Interviewer: The target is the chemotaxis protein CheW from Thermodesulfobacteriota: MSSADIMAMHQYLTFTLGDELFALDIGWVKEILDNTNITRIPRMPDFIRGVINVREKAIPVIDLRLKFGMSGTVFTTNTCIIIAEVRTEGDFILIGLLADSVQEVLELEQDRIDPPPRMGSAVDTRFLIGLGKLNERFVLILDIGRVFSNEELSTARNAGGMATENMETVVSASACP

The starting minibinder is: NRSIKRRLIKFFVRVAGNPDGFDPEEAFELLRELEREARKASGRERRTYEAMARRLRELLEQQ

Modelled complex:
């Protein structure tokens, strides 16, 4: 097995939402951005905070706290946007996930991952791959493919498309004195 | 210490996306900073820095 195969099989990015520690398979993560200005898109569900411009692409930004029924993200210097690639209907979209902080990249062996907790979970257990056992704490391991419905992903994609069209329109209008 | 943690996370995310294309000088610099921070830390914080340093050394050995 190559180094790339080994890293992708067992590596997780850990991050916080409130007092809870979450993890995401690093293979789905494309990059980590510091907090930046988010452009609101009208008439979107609350958990779609808006879009950001990344290398001329408008990427929808999802407030995971709102998606999980928590109070919305309060931006601080620790706030990060995790750019992830998510499968939808035989295609992929890039989405930004708001996190209160990113903590580390760690390896977690399969024997350290229990099935999702039955009770007491901070989030709907359908969204979880499992419960990771760290030395003195637990981590909720998200299955990013299960967090969003196909309808929600379509809505997020539309937010990105609308923002791209608006950017092109604004540039044309600015060029017309 | 937030700076070193965030830099390490961004570095590892880049490596996961392109394992053969990382900058070994960046990895060595991060390792030196981690070892310095580990010597200043104790308890859980020290163990965290040492674990990250081991991960970097493993990556460098595979290059």

Designer: All structures and binding effects here are computed predictions, not measurements.

Interviewer: Do the binder mutations R6K and V15I improve the fit?

Designer: No, predicted binding is about the same, so neither is kept. K6 preserves the salt bridge to target D34, though it loses arginine's hydrogen bonds to the backbone of target T77 and N78. Neither side chain at 15 makes steady contact.

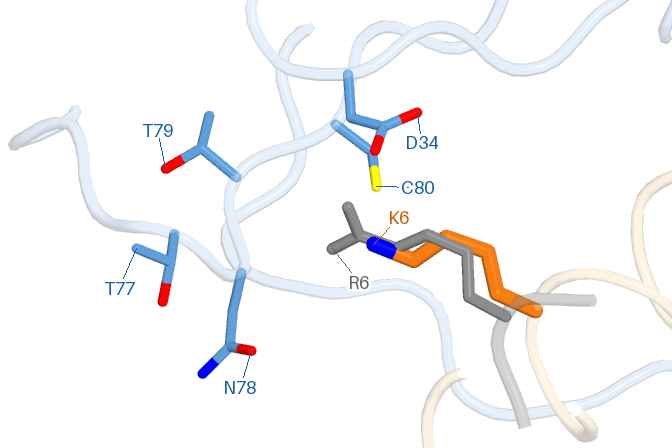
R6K near target D34, T77 and N78, with the old side chain gray, the new one orange and target residues blue. Each close-up shows one of several predicted models, with close polar atoms joined by dashes; the description keeps to bonds found in a majority of the models.

Interviewer: Is K5A better, worse or a tie?

Designer: Worse, by prediction, so K5 stays. In the binder's first helix, it lies against target Q103. With alanine there is no reliable docking, so the longer side chain may help seat that helix.

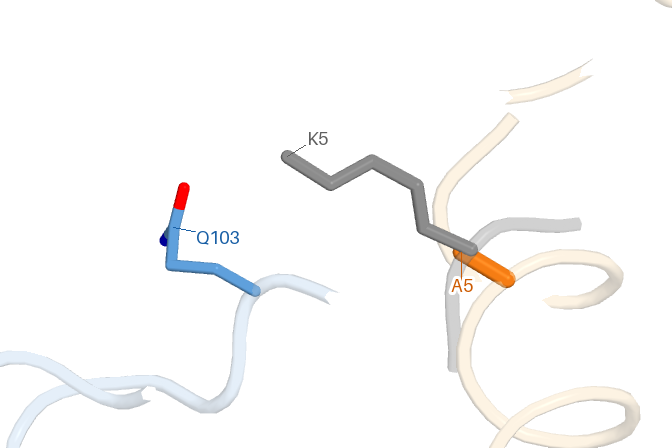
K5A beside target Q103.

Interviewer: Are F12Y and G17A bad news for binding?

Designer: No, predicted binding rises greatly, making this the running best. Y12 keeps phenylalanine's contact with target V105, and A17 reaches target K30, which glycine did not. Alanine may also steady the helix, but the mutations share the credit.

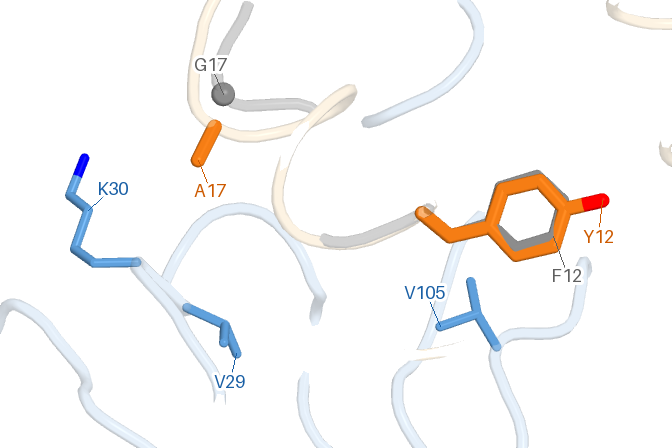
F12Y and G17A with target V29, K30 and V105.

Interviewer: True or false: R44M costs some binding.

Designer: False, predicted binding holds, and the mutant is set aside. Methionine in the third helix gives up a salt bridge to target E136 and finds no new partner, suggesting that bridge is dispensable.

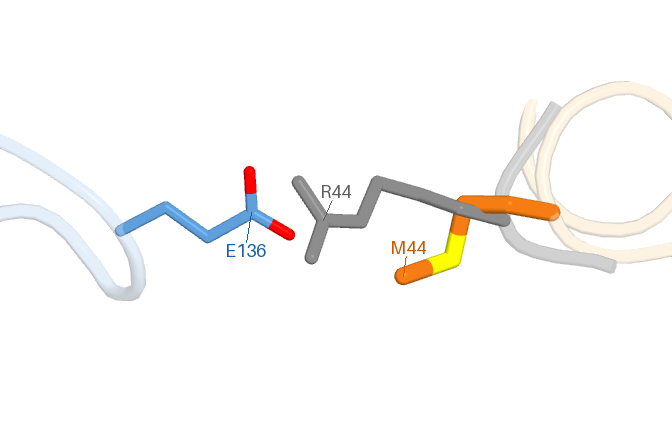
R44M near target E136.

Interviewer: Which way, if any, do F28R and E45R move binding?

Designer: It stays put in the prediction, so neither carries forward. These positions, in the second and third helices, have no lasting target contact before or after.

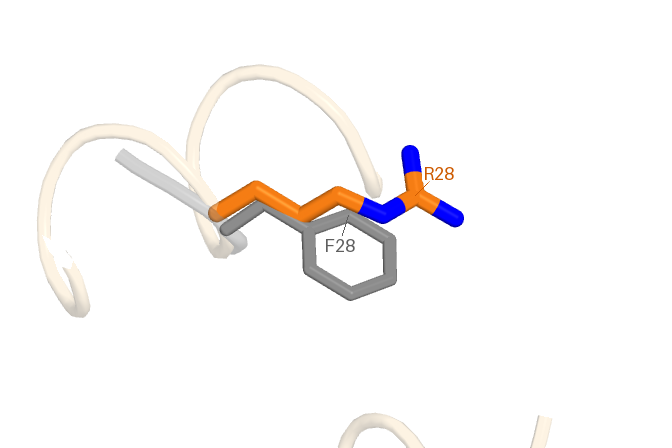
F28R, with no target residue close enough to draw.

Interviewer: Are R2K and V13E an upgrade over the running best?

Designer: No, a large predicted downgrade, with no dependable pose. Binder R2 hydrogen-bonds to target T77 and N78, while V13 nestles among target I26, V29, E31 and I32. Burying a charge in that mostly greasy patch, beside another glutamate, is probably costly, though R2K may contribute. Both are dropped.

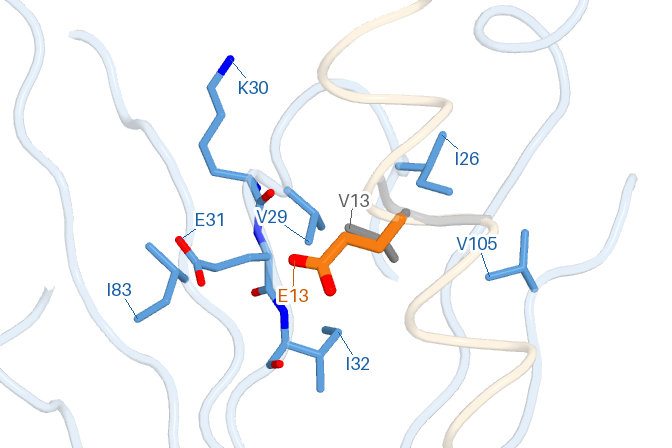
V13E laid onto the earlier pose, among target I26, V29, E31 and I32.

Interviewer: Does T48S improve complementarity?

Designer: No, modelled binding is essentially unchanged, and T48 stays. Neither threonine nor the smaller serine engages the target steadily from this third-helix position.

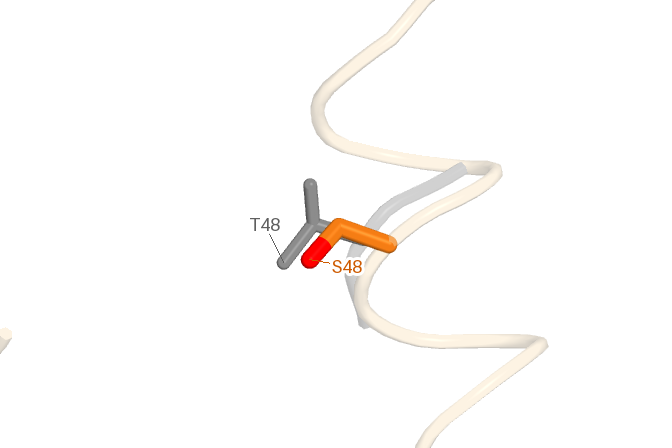
T48S, with no target residue near enough to show.

Interviewer: How would you tag K10W with A17Y: better, worse or tie?

Designer: Far worse in the prediction, which finds no convincing pose, so both are discarded. Binder K10 rests against target I32 and pairs with D34, a salt bridge tryptophan cannot make. Tyrosine may also be too bulky where A17 meets target K30.

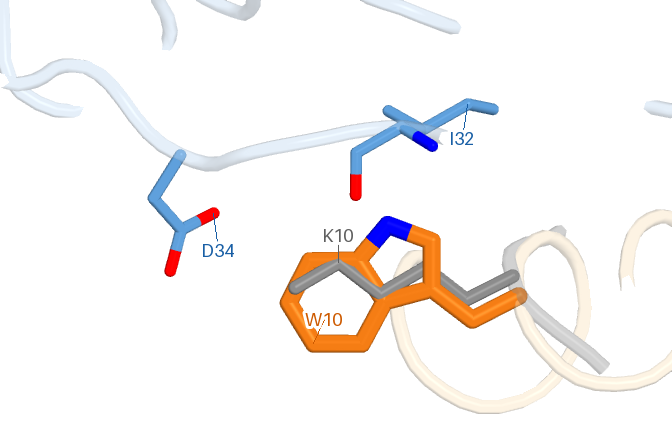
K10W beside target I32 and D34.

Interviewer: Do R2H and R6N spell trouble?

Designer: Yes, predicted binding suffers, and both arginines stay. H2 loses the hydrogen bonds to target T77 and N78. N6 only grazes target V102, where arginine reached D34, T77, N78 and C80. The shorter side chains presumably cannot span the gap.

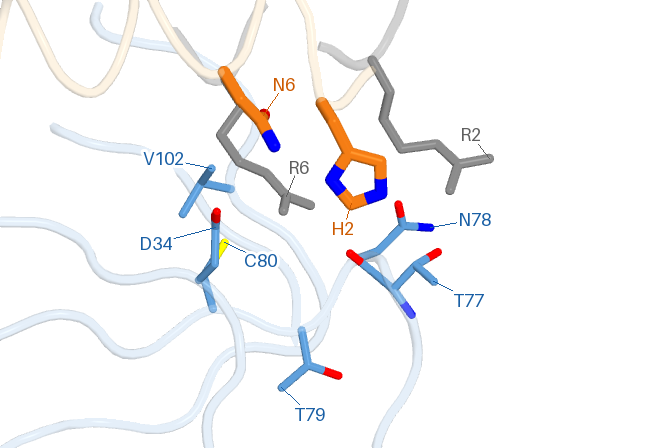
R2H and R6N near target D34, T77, N78, C80 and V102.

Interviewer: True or false: R6Y with A17V sacrifices binding.

Designer: False, binding is predicted to be retained, and the running best stands. Y6 trades the salt bridge for a hydrogen bond to target D34 and lies against I32, C80 and V102. V17 still touches target K30. The pose shifts and binder K10 loses its bridge to D34, so gains and losses may cancel.

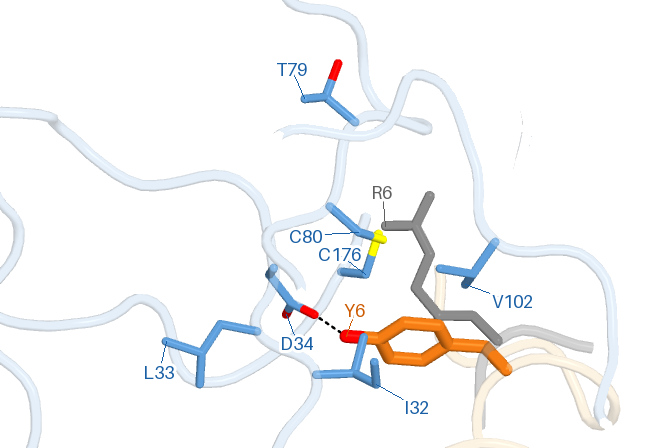
R6Y among target I32, D34, C80 and V102.

Interviewer: In what direction, if any, do R44K and R55H take binding?

Designer: Downward, by prediction, so neither is kept. K44 loses the bridge to target E136, and H55 loses arginine's packing and backbone hydrogen bond with target V105. Since R44M shed that bridge harmlessly, R55H is the likelier cause.

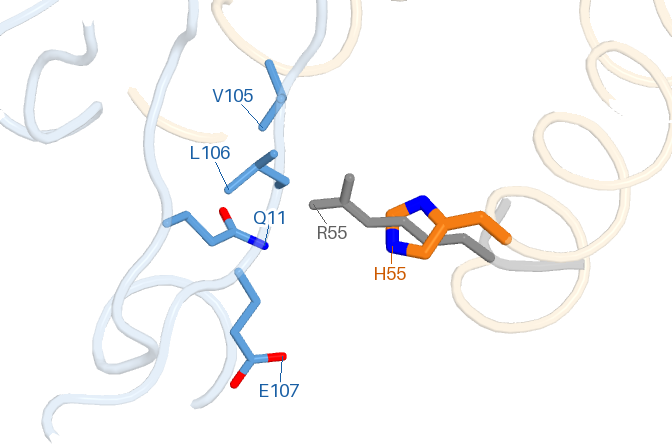
R55H near target Q11, V105, L106 and E107.

Interviewer: Do N1S and R6Y upgrade the running best?

Designer: Yes, a predicted upgrade, and both carry forward. Y6 again replaces the salt bridge with a hydrogen bond to target D34, its ring meeting I32 and V102. This time binder K10 keeps its bridge. Tyrosine seems suited to this mixed polar and greasy surface. Position 1 makes no steady contact either way, but N1S could still matter.

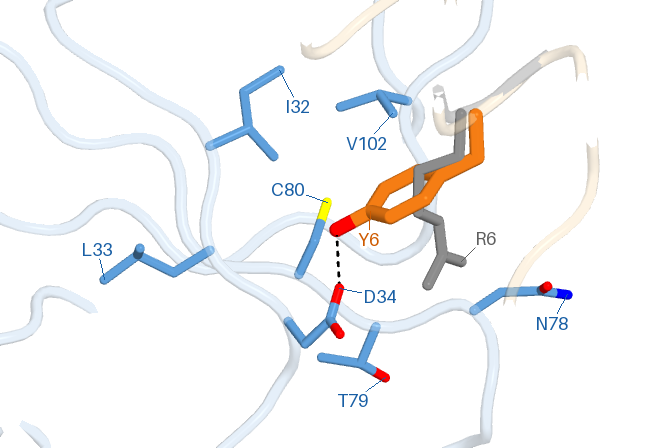
R6Y with target I32, D34 and V102.

Interviewer: Do F11I and T48S make a better match with the target?

Designer: Yes, predicted binding improves, giving a new running best. The pose shifts, S48 gains a hydrogen bond to the backbone of target V105, and binder R55 loses its own. Binder Y12 now hydrogen-bonds to target Q11. Position 11 has no steady contact before or after, yet T48S alone tied earlier, so the gain may depend on F11I or on the mutations kept since.

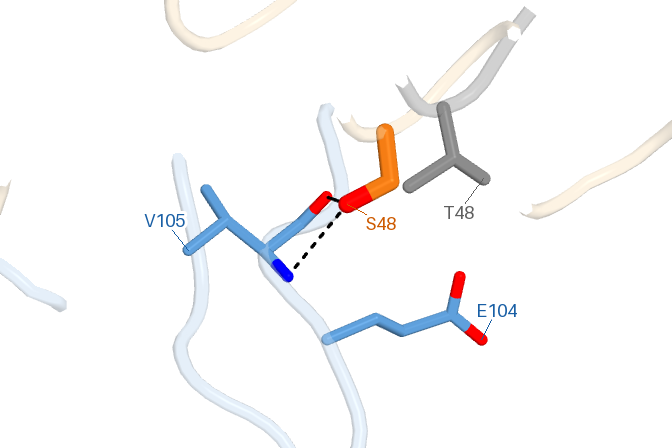
T48S near target E104 and V105, with the old binder laid onto the new pose.

Interviewer: Better, worse or tie for R14K with R54H?

Designer: A predicted tie, so neither is adopted. K14 turns a simple contact with target E31 into a salt bridge but remains near the target's positively charged R55. H54 gives up a bridge to target E107, perhaps offsetting any gain.

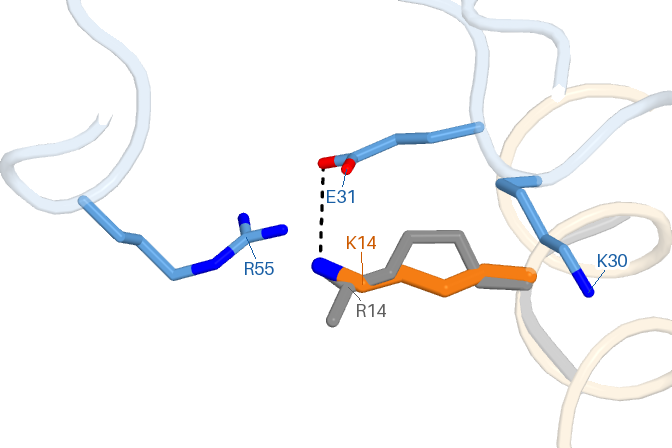
R14K near target K30, E31 and R55.

Interviewer: Is L56T bad news?

Designer: No, predicted binding rises, and this becomes the running best. Neither residue at this third-helix position touches the target steadily, so direct contacts don't explain it. Binder R14 loses its contact with target E31 and its closeness to target R55, which might ease repulsion.

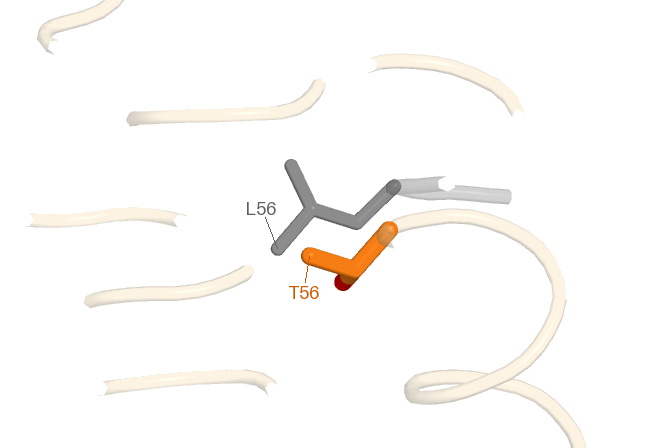
L56T, with no target residue within drawing range.

Interviewer: True or false: Y6K with F28R gives up binding.

Designer: True, the predicted loss is large, and both are dropped. K6 forms a salt bridge with target D34 and still touches C80, but loses the ring's contacts with I32 and V102. The pose shifts, binder R2 lets go of target D34 and T77, and Y12 loses its bond to target Q11. R28 makes no steady contact and appeared in an earlier tie, pointing toward Y6K. Lysine at 6 also featured in a tie, but there it replaced arginine, so the design may now rely on the ring.

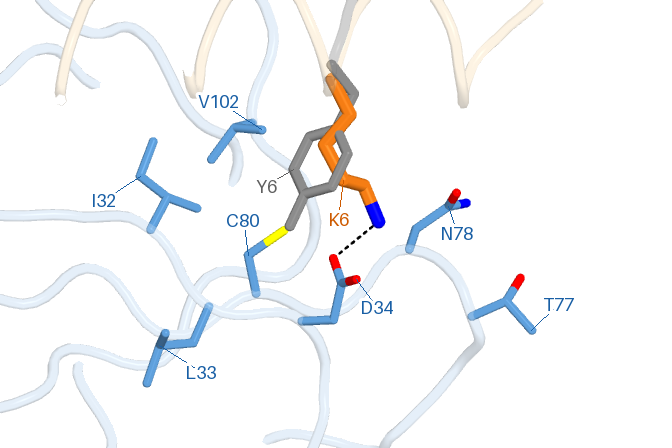
Y6K among target I32, D34, C80 and V102.

Interviewer: Which design is best overall?

Designer: The one carrying N1S, R6Y, F11I, F12Y, G17A, T48S and L56T, predicted to bind far better than the start: SRSIKYRLIKIYVRVAANPDGFDPEEAFELLRELEREARKASGRERRSYEAMARRTRELLEQQ

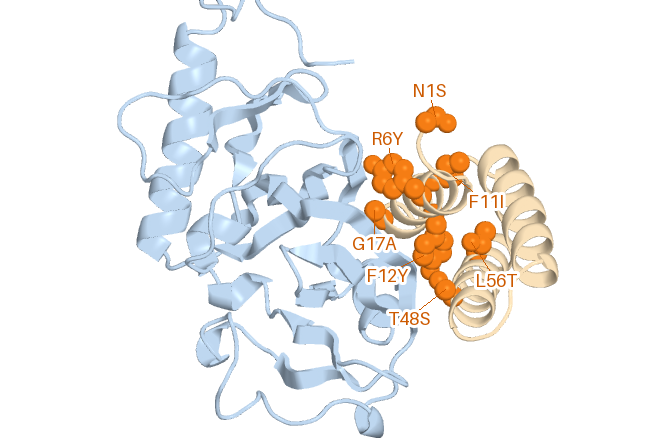
The final complex, with the target pale blue, the binder pale orange and side chains that differ from the start as orange spheres.

Interviewer: What does this target want from a binder?

Designer: The predictions favor a first helix that lays nonpolar side chains across the target's exposed strands. Binder I9 covers target V102, E104 and V105, while V13 fills the patch around I26, V29 and I32. Tyrosines at 6 and 12 combine packing with hydrogen bonds, to target D34 and Q11 respectively, and a small residue at 17 fits against target K30.

They also favor long, positive side chains at binder 2 and 10, which pair with target D34, with R2 also bonding to the T77 to T79 loop. From the third helix, S48 bonds to the backbone of target V105, M52 covers that residue, and R55 reaches target S3 and M7. The salt bridges from binder 44 and 54 seem less important.

The predictions argue against trimming K5 to alanine and, from paired mutations only, against a charge at 13, bulky rings at 10 and 17, short side chains at 2, 6 and 55, and giving up Y6 for lysine.